The target was a GatB/YqeY domain-containing protein with the sequence: MIIETIKATRLQARKDRNNAVASVLGVIMGELDRRQKHDDESCIKVISSAIDNNKLALEHAQGDHVDILNAENAVLESLLPAKISDSELDTFVSNFVLETGADSMRDMGKLMGALKATGKVFDGGKASALFKLAIGM

The starting design was a 63-residue minibinder with the sequence: SREEDDQATAAFIAELYKKAERKGNTVRMQEIRAEMEQYGFREPFQHELRKADAEDARIARRQ

Structure prediction before any mutation:
Amino acid sequence: MIIETIKATRLQARKDRNNAVASVLGVIMGELDRRQKHDDESCIKVISSAIDNNKLALEHAQGDHVDILNAENAVLESLLPAKISDSELDTFVSNFVLETGADSMRDMGKLMGALKATGKVFDGGKASALFKLAIGM
Amino acid sequence: SREEDDQATAAFIAELYKKAERKGNTVRMQEIRAEMEQYGFREPFQHELRKADAEDARIARRQ
């Protein structure tokens, strides 16, 4: 479970006196607590959002702040499961449509459930677009 | 069931809408709204948006 890896990684960062990593993982754990959710899907969502926020901050960051943000993103990215590539996503969606006979927007929720069950990170917007093309919308 | 399928689709599309909203992508937001109206998902989509907004407000209060 990702939450246990977050906890273990934060503990190790505190032992190593790695303040940037310990601090950012504390923020991640605090956000998960505010959401009252610690499952893998919630961990992925919160971690991915933090990575995106840091990437935006990097556009204006200077000096030591750049090093801090990069160190945060290095650990945050290490906590995420593998991402489904664009070609894998295309194949997954095509196979889902062929195997299930999906033919309407009602079936999109089933596709998303199947993608989430892989445990991998995926681009939901691309998955939606590929699904619509596959069913002729 | 059909109701469950509609709810799952609406929940996912509401997530996409909220992502567009965070990015300020109003064109994408309008496209999503129009699509949900076109395919008859207006009510479950609006329900999911109200849920997402309420959750965002709850999270903000805990900071």
């Amino acid at each position: 479970m990702i939450i246990e890896t977050i906890k273990a990684t934060r503990l190790q960062a505190r032992k190593d006196r790695n303040n940037a990593v310990a601090s950012v993982l504390g923020v991640i754990m605090g956000e998960l607590d505010r959401r009252q959710k610690h499952d893998d899907e919630s961990c992925i969502k919160v971690i991915s959002s933090a990575i995106d926020n840091n990437k935006l901050a990097l556009e204006h960051a200077q000096g030591d702040h750049v090093d801090i943000l990069n160190a945060e993103n290095a650990v945050l990215e290490s906590l995420l499961p593998a991402k489904i590539s664009d070609s894998e996503l295309d194949t997954f969606v095509s196979n889902f449509v062929l195997e299930t006979g999906a033919d309407s927007m009602r079936d999109m929720g089933k596709l998303m459930g199947a993608l989430k069950a892989t445990g991998k990170v995926f681009d939901g917007g691309k998955a939606s677009a590929l699904f619509k093309l596959a069913i002729g919308m | 069931s059909r109701e469950e399928d509609d709810q799952a689709t609406a929940a996912f599309i509401a997530e996409l809408y909220k992502k567009a909203e965070r990015k300020g992508n109003t064109v994408r937001m309008q496209e999503i709204r129009a699509e949900m109206e076109q395919y008859g998902f207006r009510e479950p989509f609006q329900h999911e948006l109200r849920k997402a907004d309420a959750e965002d407000a709850r999270i903000a209060r805990r900071q």

The site had two parts. Binder helix 1 lay against the target helices bearing M105 to M112 and G124 to S128, with support from helix 2 and the beginning of helix 3. The far end of binder helix 3 met target R34, R35 and Q36. All structures and outcomes were computed, and none was measured experimentally. Each trial made one mutation in the parent, the best design up to that point.

Trial 1 tested T9->H in helix 1, where the threonine hydrogen-bonded to the backbone of target M105, R106 and G109. The predicted effect was much weaker binding. The variant could not be placed reliably on the target, suggesting that an imidazole ring could not replace a small hydroxyl-bearing side chain so close to the backbone.

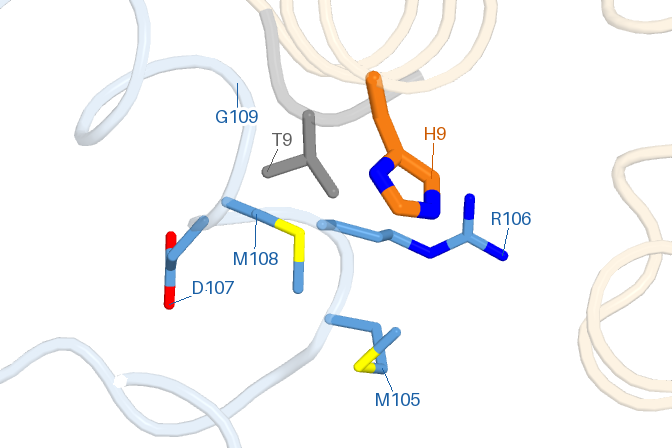
T9->H beside target M105, R106 and G109, with the old side chain in gray, the new one in orange and target residues in blue. Here and below, any dashes link polar atoms that lie close in one sampled model; the text follows the consensus of the predictions, so the two can differ.

Trial 2 made R22->N at a helix 1 position without persistent target contact. The variant was predicted to engage the target about as strongly as the parent, which was retained. N22 also formed no lasting contact, and although binder R62 stopped packing against target R34, position 22 seemed to contribute little.

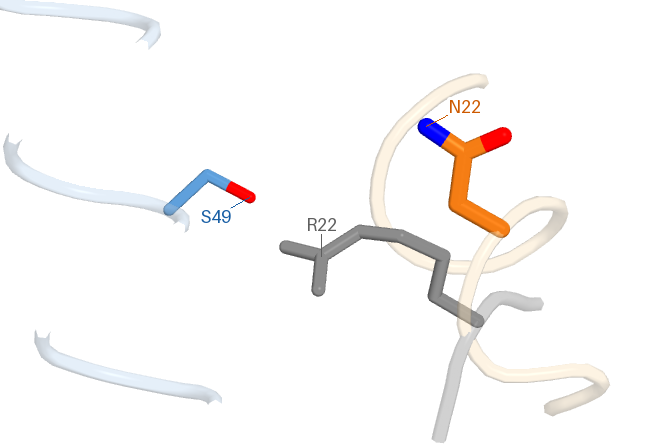
R22->N and target S49.

Trial 3 introduced L16->R in helix 1, where the leucine rested on target G125. In simulations, the variant was predicted to bind about as favorably as the parent, and it was not kept. R16 only grazed target G124 and G125, while binder I13 lost its contact with target M108 and binder R62 loosened from target R34 and Q36. The contacts did not explain why these losses were tolerated.

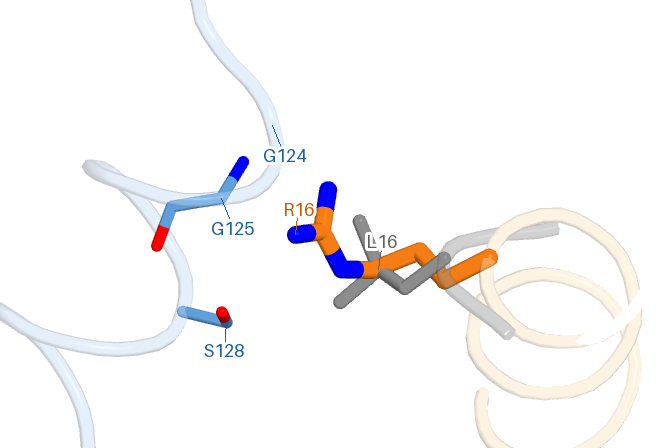
L16->R near target G124, G125 and S128.

Trial 4 tested R62->N at the end of helix 3, where the arginine lay against target R34 and Q36 and hydrogen-bonded to the latter. The mutation appeared to improve predicted binding, and the variant became the parent. N62 kept the R34 packing and the Q36 bond and added a hydrogen bond to the R34 backbone, while binder E55 gained a salt bridge to target K37. Removing the bulky guanidinium group may have let this end of the helix settle more comfortably.

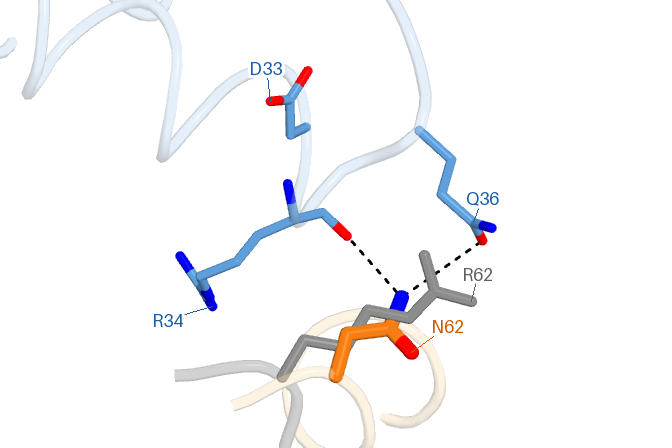
R62->N beside target D33, R34 and Q36.

Trial 5 made R58->N in helix 3, replacing an arginine that hydrogen-bonded to target Q36 and the backbone of target R35. The variant probably bound worse, according to the prediction, and was discarded. N58 had no stable contact, presumably because asparagine was too short to span the gap.

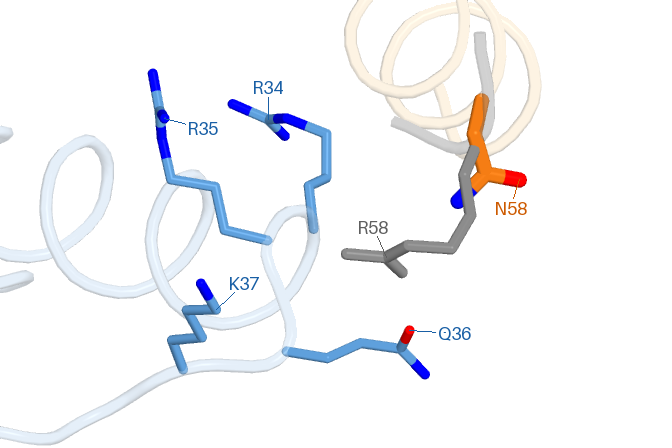
R58->N facing target R34 through K37.

Trial 6 placed Q63->F at the binder's C terminus, which leaned on target R34. The likely effect was a large drop in computed binding. F63 still touched R34, but binder E55 lost its salt bridge to target K37 and binder R58 its bond to the target R35 backbone. Accommodating the ring may have drawn helix 3 away from these polar partners.

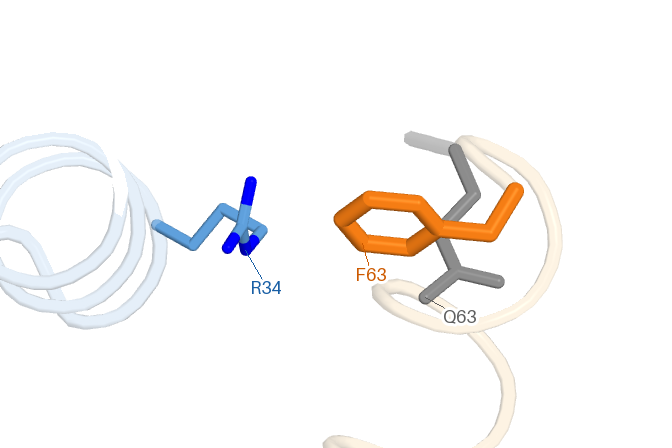
Q63->F beside target R34, with the parent superposed on the new pose.

Trial 7 tested E35->W in helix 2, where the glutamate touched target M105 and formed a salt bridge with target K132. The variant was predicted to engage the target far less strongly than the parent did. No dependable binding geometry emerged. Loss of the charge pair, the bulk of the indole, or both could have been responsible.

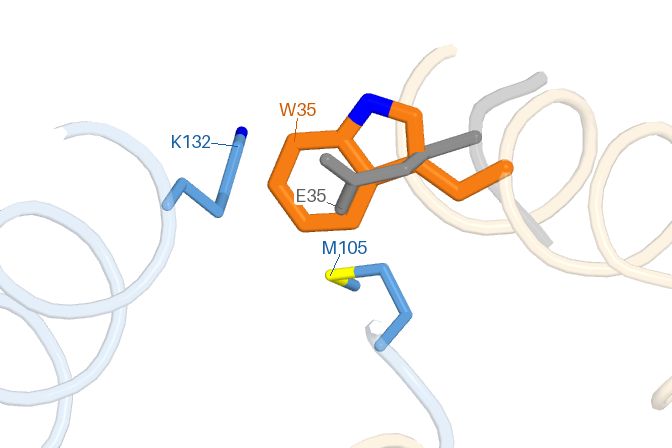
E35->W with target M105 and K132.

Trial 8 made E55->R, reversing the charge of the helix 3 residue paired with target K37. In simulations, the variant was predicted to bind less favorably than the parent. The binder shifted, and R55 lay against target E31 and S49, hydrogen-bonding to the serine but approaching the like charge of target R35. Binder R58 traded its hydrogen bonds for a salt bridge to target E31. The new contacts apparently did not repay the loss of the original polar network.

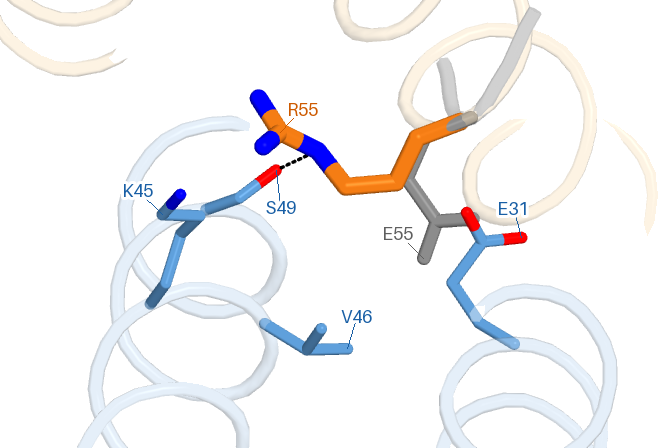
E55->R near target E31, K45, V46 and S49, with the parent superposed on the new pose.

Trial 9 introduced E35->F, replacing the helix 2 glutamate that contacted target M105 and K132. The mutation appeared to impair predicted binding severely, and the binder's placement was again uncertain. Since two aromatic rings of different size fared similarly, the carboxylate's pairing with K132 probably mattered, although crowding could not be excluded.

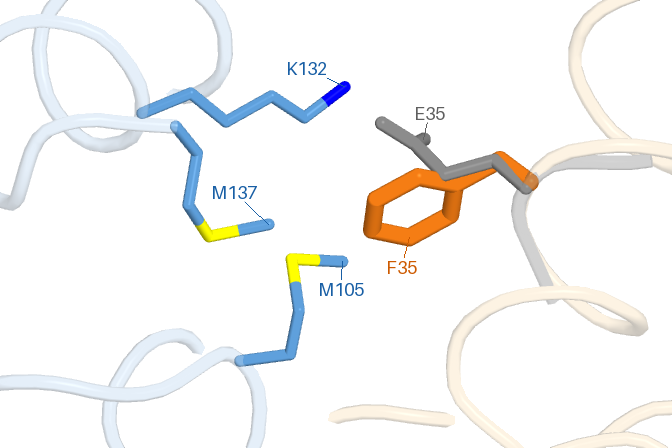
E35->F near target M105, K132 and M137, with the variant superposed on the parent's pose.

Trial 10 tested E55->Y, putting a neutral aromatic residue in place of the helix 3 partner of target K37. As modelled, the variant probably bound much worse. The binder moved, with Y55 lying against target E31, V46 and S49 and hydrogen-bonding to the V46 backbone. Binder T9 and R58 lost their bonds to the backbones of target M105 and R35, respectively. Both replacements at position 55 thus displaced the binder, suggesting that glutamate helped to keep it in register.

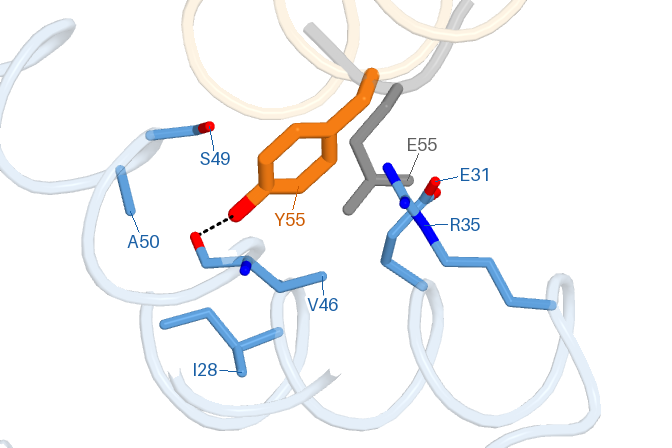
E55->Y among target E31, R35, V46 and S49, with the parent superposed on the new pose.

Trial 11 made F41->S at the beginning of helix 3, where the ring packed against target M105 and R106. The expected effect was much weaker binding. No well-defined complex was obtained. Serine presumably could not supply the nonpolar surface that had covered the methionine and the aliphatic part of the arginine.

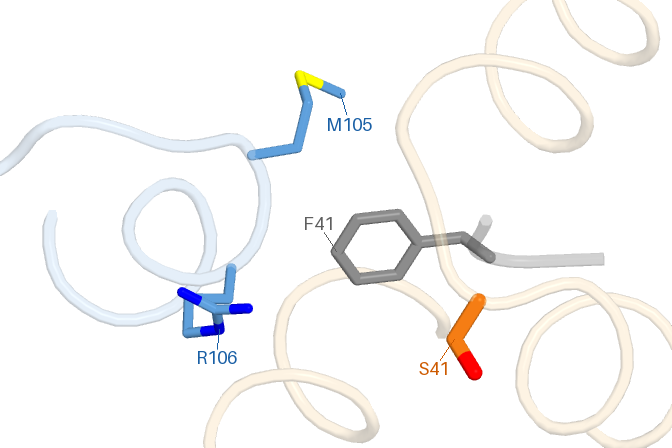
F41->S beside target M105 and R106.

Trial 12 introduced A14->V at a helix 1 position with no lasting target contact. The variant was predicted to engage the target more strongly than the parent did, and the mutation was carried forward alongside R62->N. V14 made no consistent contact either, so the interface did not explain the gain. Better packing within the binder was one possibility.

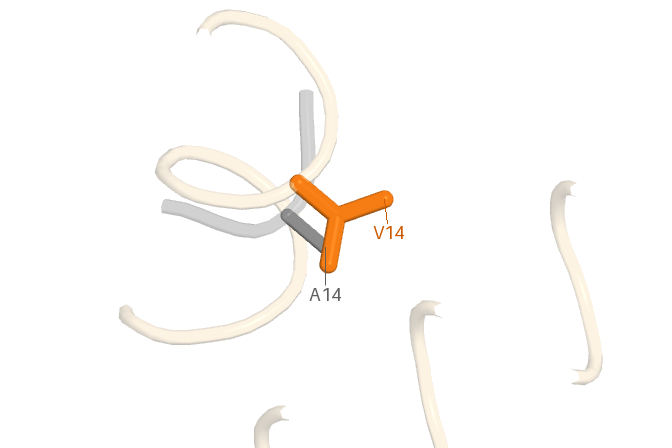
A14->V, with no target residue close enough to be drawn.

Trial 13 tested I59->K in helix 3, where the isoleucine lay against target R34 and R35. In simulations, the variant was computed to bind far less favorably than the parent. K59 formed a salt bridge with target E31 but sat near the positive charge of R35. Binder R58 lost its hydrogen bonds, and binder N62 no longer packed against R34. These target arginines seemed to suit a nonpolar neighbor better than another cation.

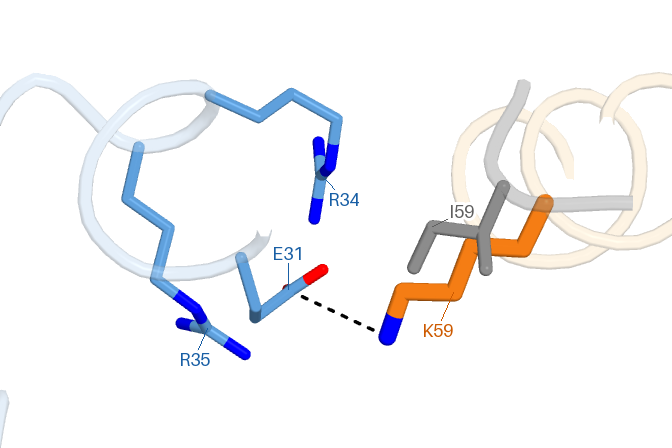
I59->K near target E31, R34 and R35, with the parent superposed on the new pose.

Trial 14 made F12->Y in helix 1, adding a hydroxyl to a ring that sat among target M108, M112, G124 and S128. The mutation appeared to impair computed binding greatly. Y12 kept the contact with M112 but otherwise lay against target G109 and K116. The space between the target helices probably could not accept the longer, more polar ring.

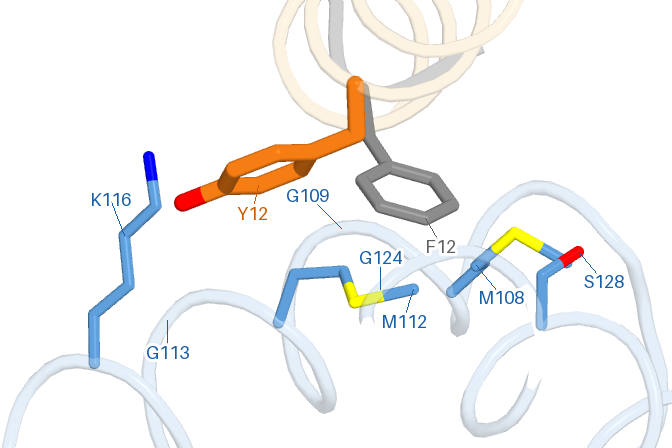
F12->Y among target M108, G109, M112, K116, G124 and S128.

Trial 15 tested F12->A, removing the same ring from among target M108, M112, G124 and S128. By prediction, the variant probably bound better, and it became the parent. A12 touched only M112, but binder T9 now packed against target M108 and binder L16 against target G124. Together with the tyrosine result, this suggested that a small side chain let helix 1 sit closer, to the benefit of its neighbors.

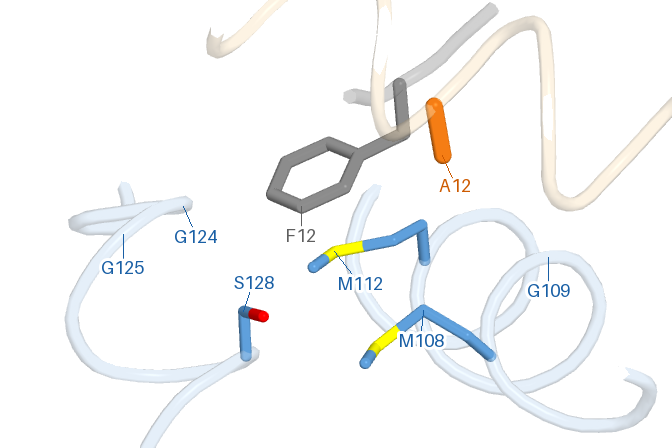
F12->A among target M108, M112, G124 and S128.

Trial 16 introduced D5->G in helix 1, where the aspartate touched target R106 and formed a salt bridge with target K110. The predicted effect was a large loss of binding. G5 merely brushed R106, and the salt bridge was gone. Besides removing a complementary charge, glycine may have destabilized the start of the helix.

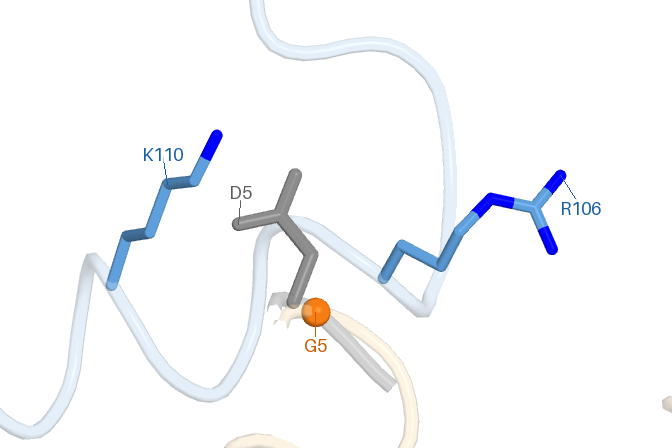
D5->G beside target R106 and K110.

Trial 17 made F41->D, exchanging the helix 3 ring on target M105 and R106 for a short acidic side chain. The variant was computed to engage the target much less strongly than the parent did, and its position could not be assigned with confidence. As with serine, lost hydrophobic packing was the likely cause, and any attraction to R106 did not compensate.

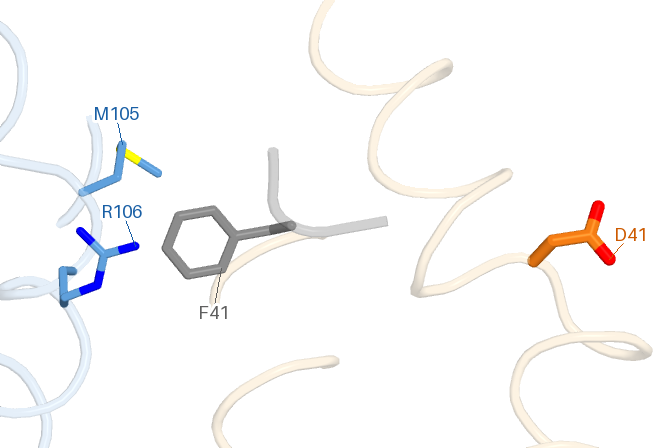
F41->D near target M105 and R106, with the variant superposed on the parent's pose.

Trial 18 tested N62->K in helix 3, where the asparagine packed against target R34 and hydrogen-bonded to its backbone and to target Q36. In simulations, the variant was predicted to bind about as favorably as the parent, and N62 was retained. K62 kept only the R34 packing. The earlier gain over arginine therefore seemed to owe more to side-chain shape than to hydrogen bonding or removal of charge.

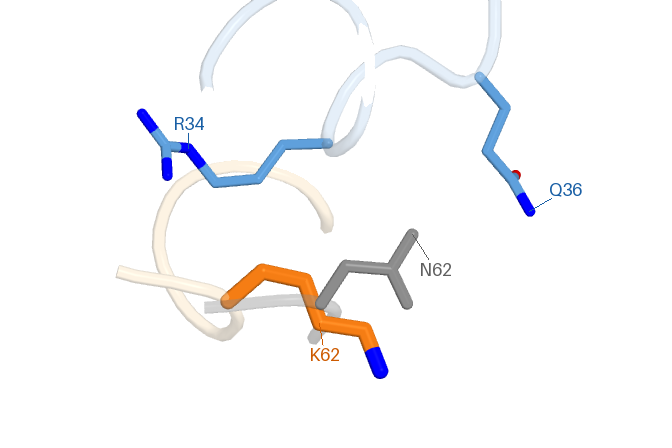
N62->K beside target R34 and Q36.

Trial 19 introduced M36->F in helix 2, where the methionine made glancing contact with target M105. The mutation appeared to weaken predicted binding sharply. F36 had no sustained target contact, and binder D5 and T9 lost their packing against target R106 and M108, respectively. The rigid ring may have disturbed the arrangement of the binder's own helices.

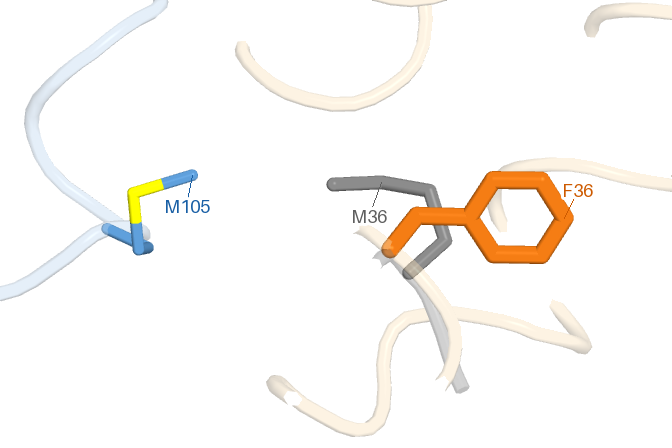
M36->F near target M105.

The best design was the variant from trial 15, which combined F12->A, A14->V and R62->N. It was predicted to bind far better than the starting design, with a confidently modelled interface, and had the sequence: SREEDDQATAAAIVELYKKAERKGNTVRMQEIRAEMEQYGFREPFQHELRKADAEDARIARNQ

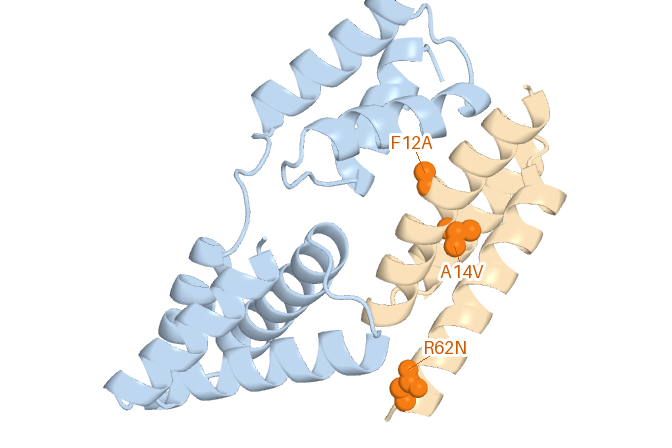
The whole final complex, with the target in pale blue, the binder in pale orange and the side chains that differ from the start as orange spheres.

Overall, the predictions favored a binder that set helix 1 close against target M105 to M112, with threonine at position 9 to hydrogen-bond to the backbone and a small residue, alanine, at position 12. They also favored a hydrophobic ring at binder position 41 to cover target M105 and R106, and acidic residues at positions 5 and 35 to pair with target K110 and K132. Binder D6 and Y39 contacted this region too but were not varied. Away from the interface, valine was preferred to alanine at position 14, and at its edge methionine was preferred to phenylalanine at position 36.

Against target R34 to K37, the predictions favored the long reach of arginine at binder position 58, a nonpolar residue at 59 and glutamate at 55, although the salt bridge from that glutamate to K37 was absent from the final model. Position 62 accepted asparagine or lysine, and positions 16 and 22 tolerated the replacements tried. The changes to avoid were large rings at positions 9, 12, 35, 36, 55 and 63, positive charge at 55 or 59, short polar side chains at 41 or 58, and glycine at 5.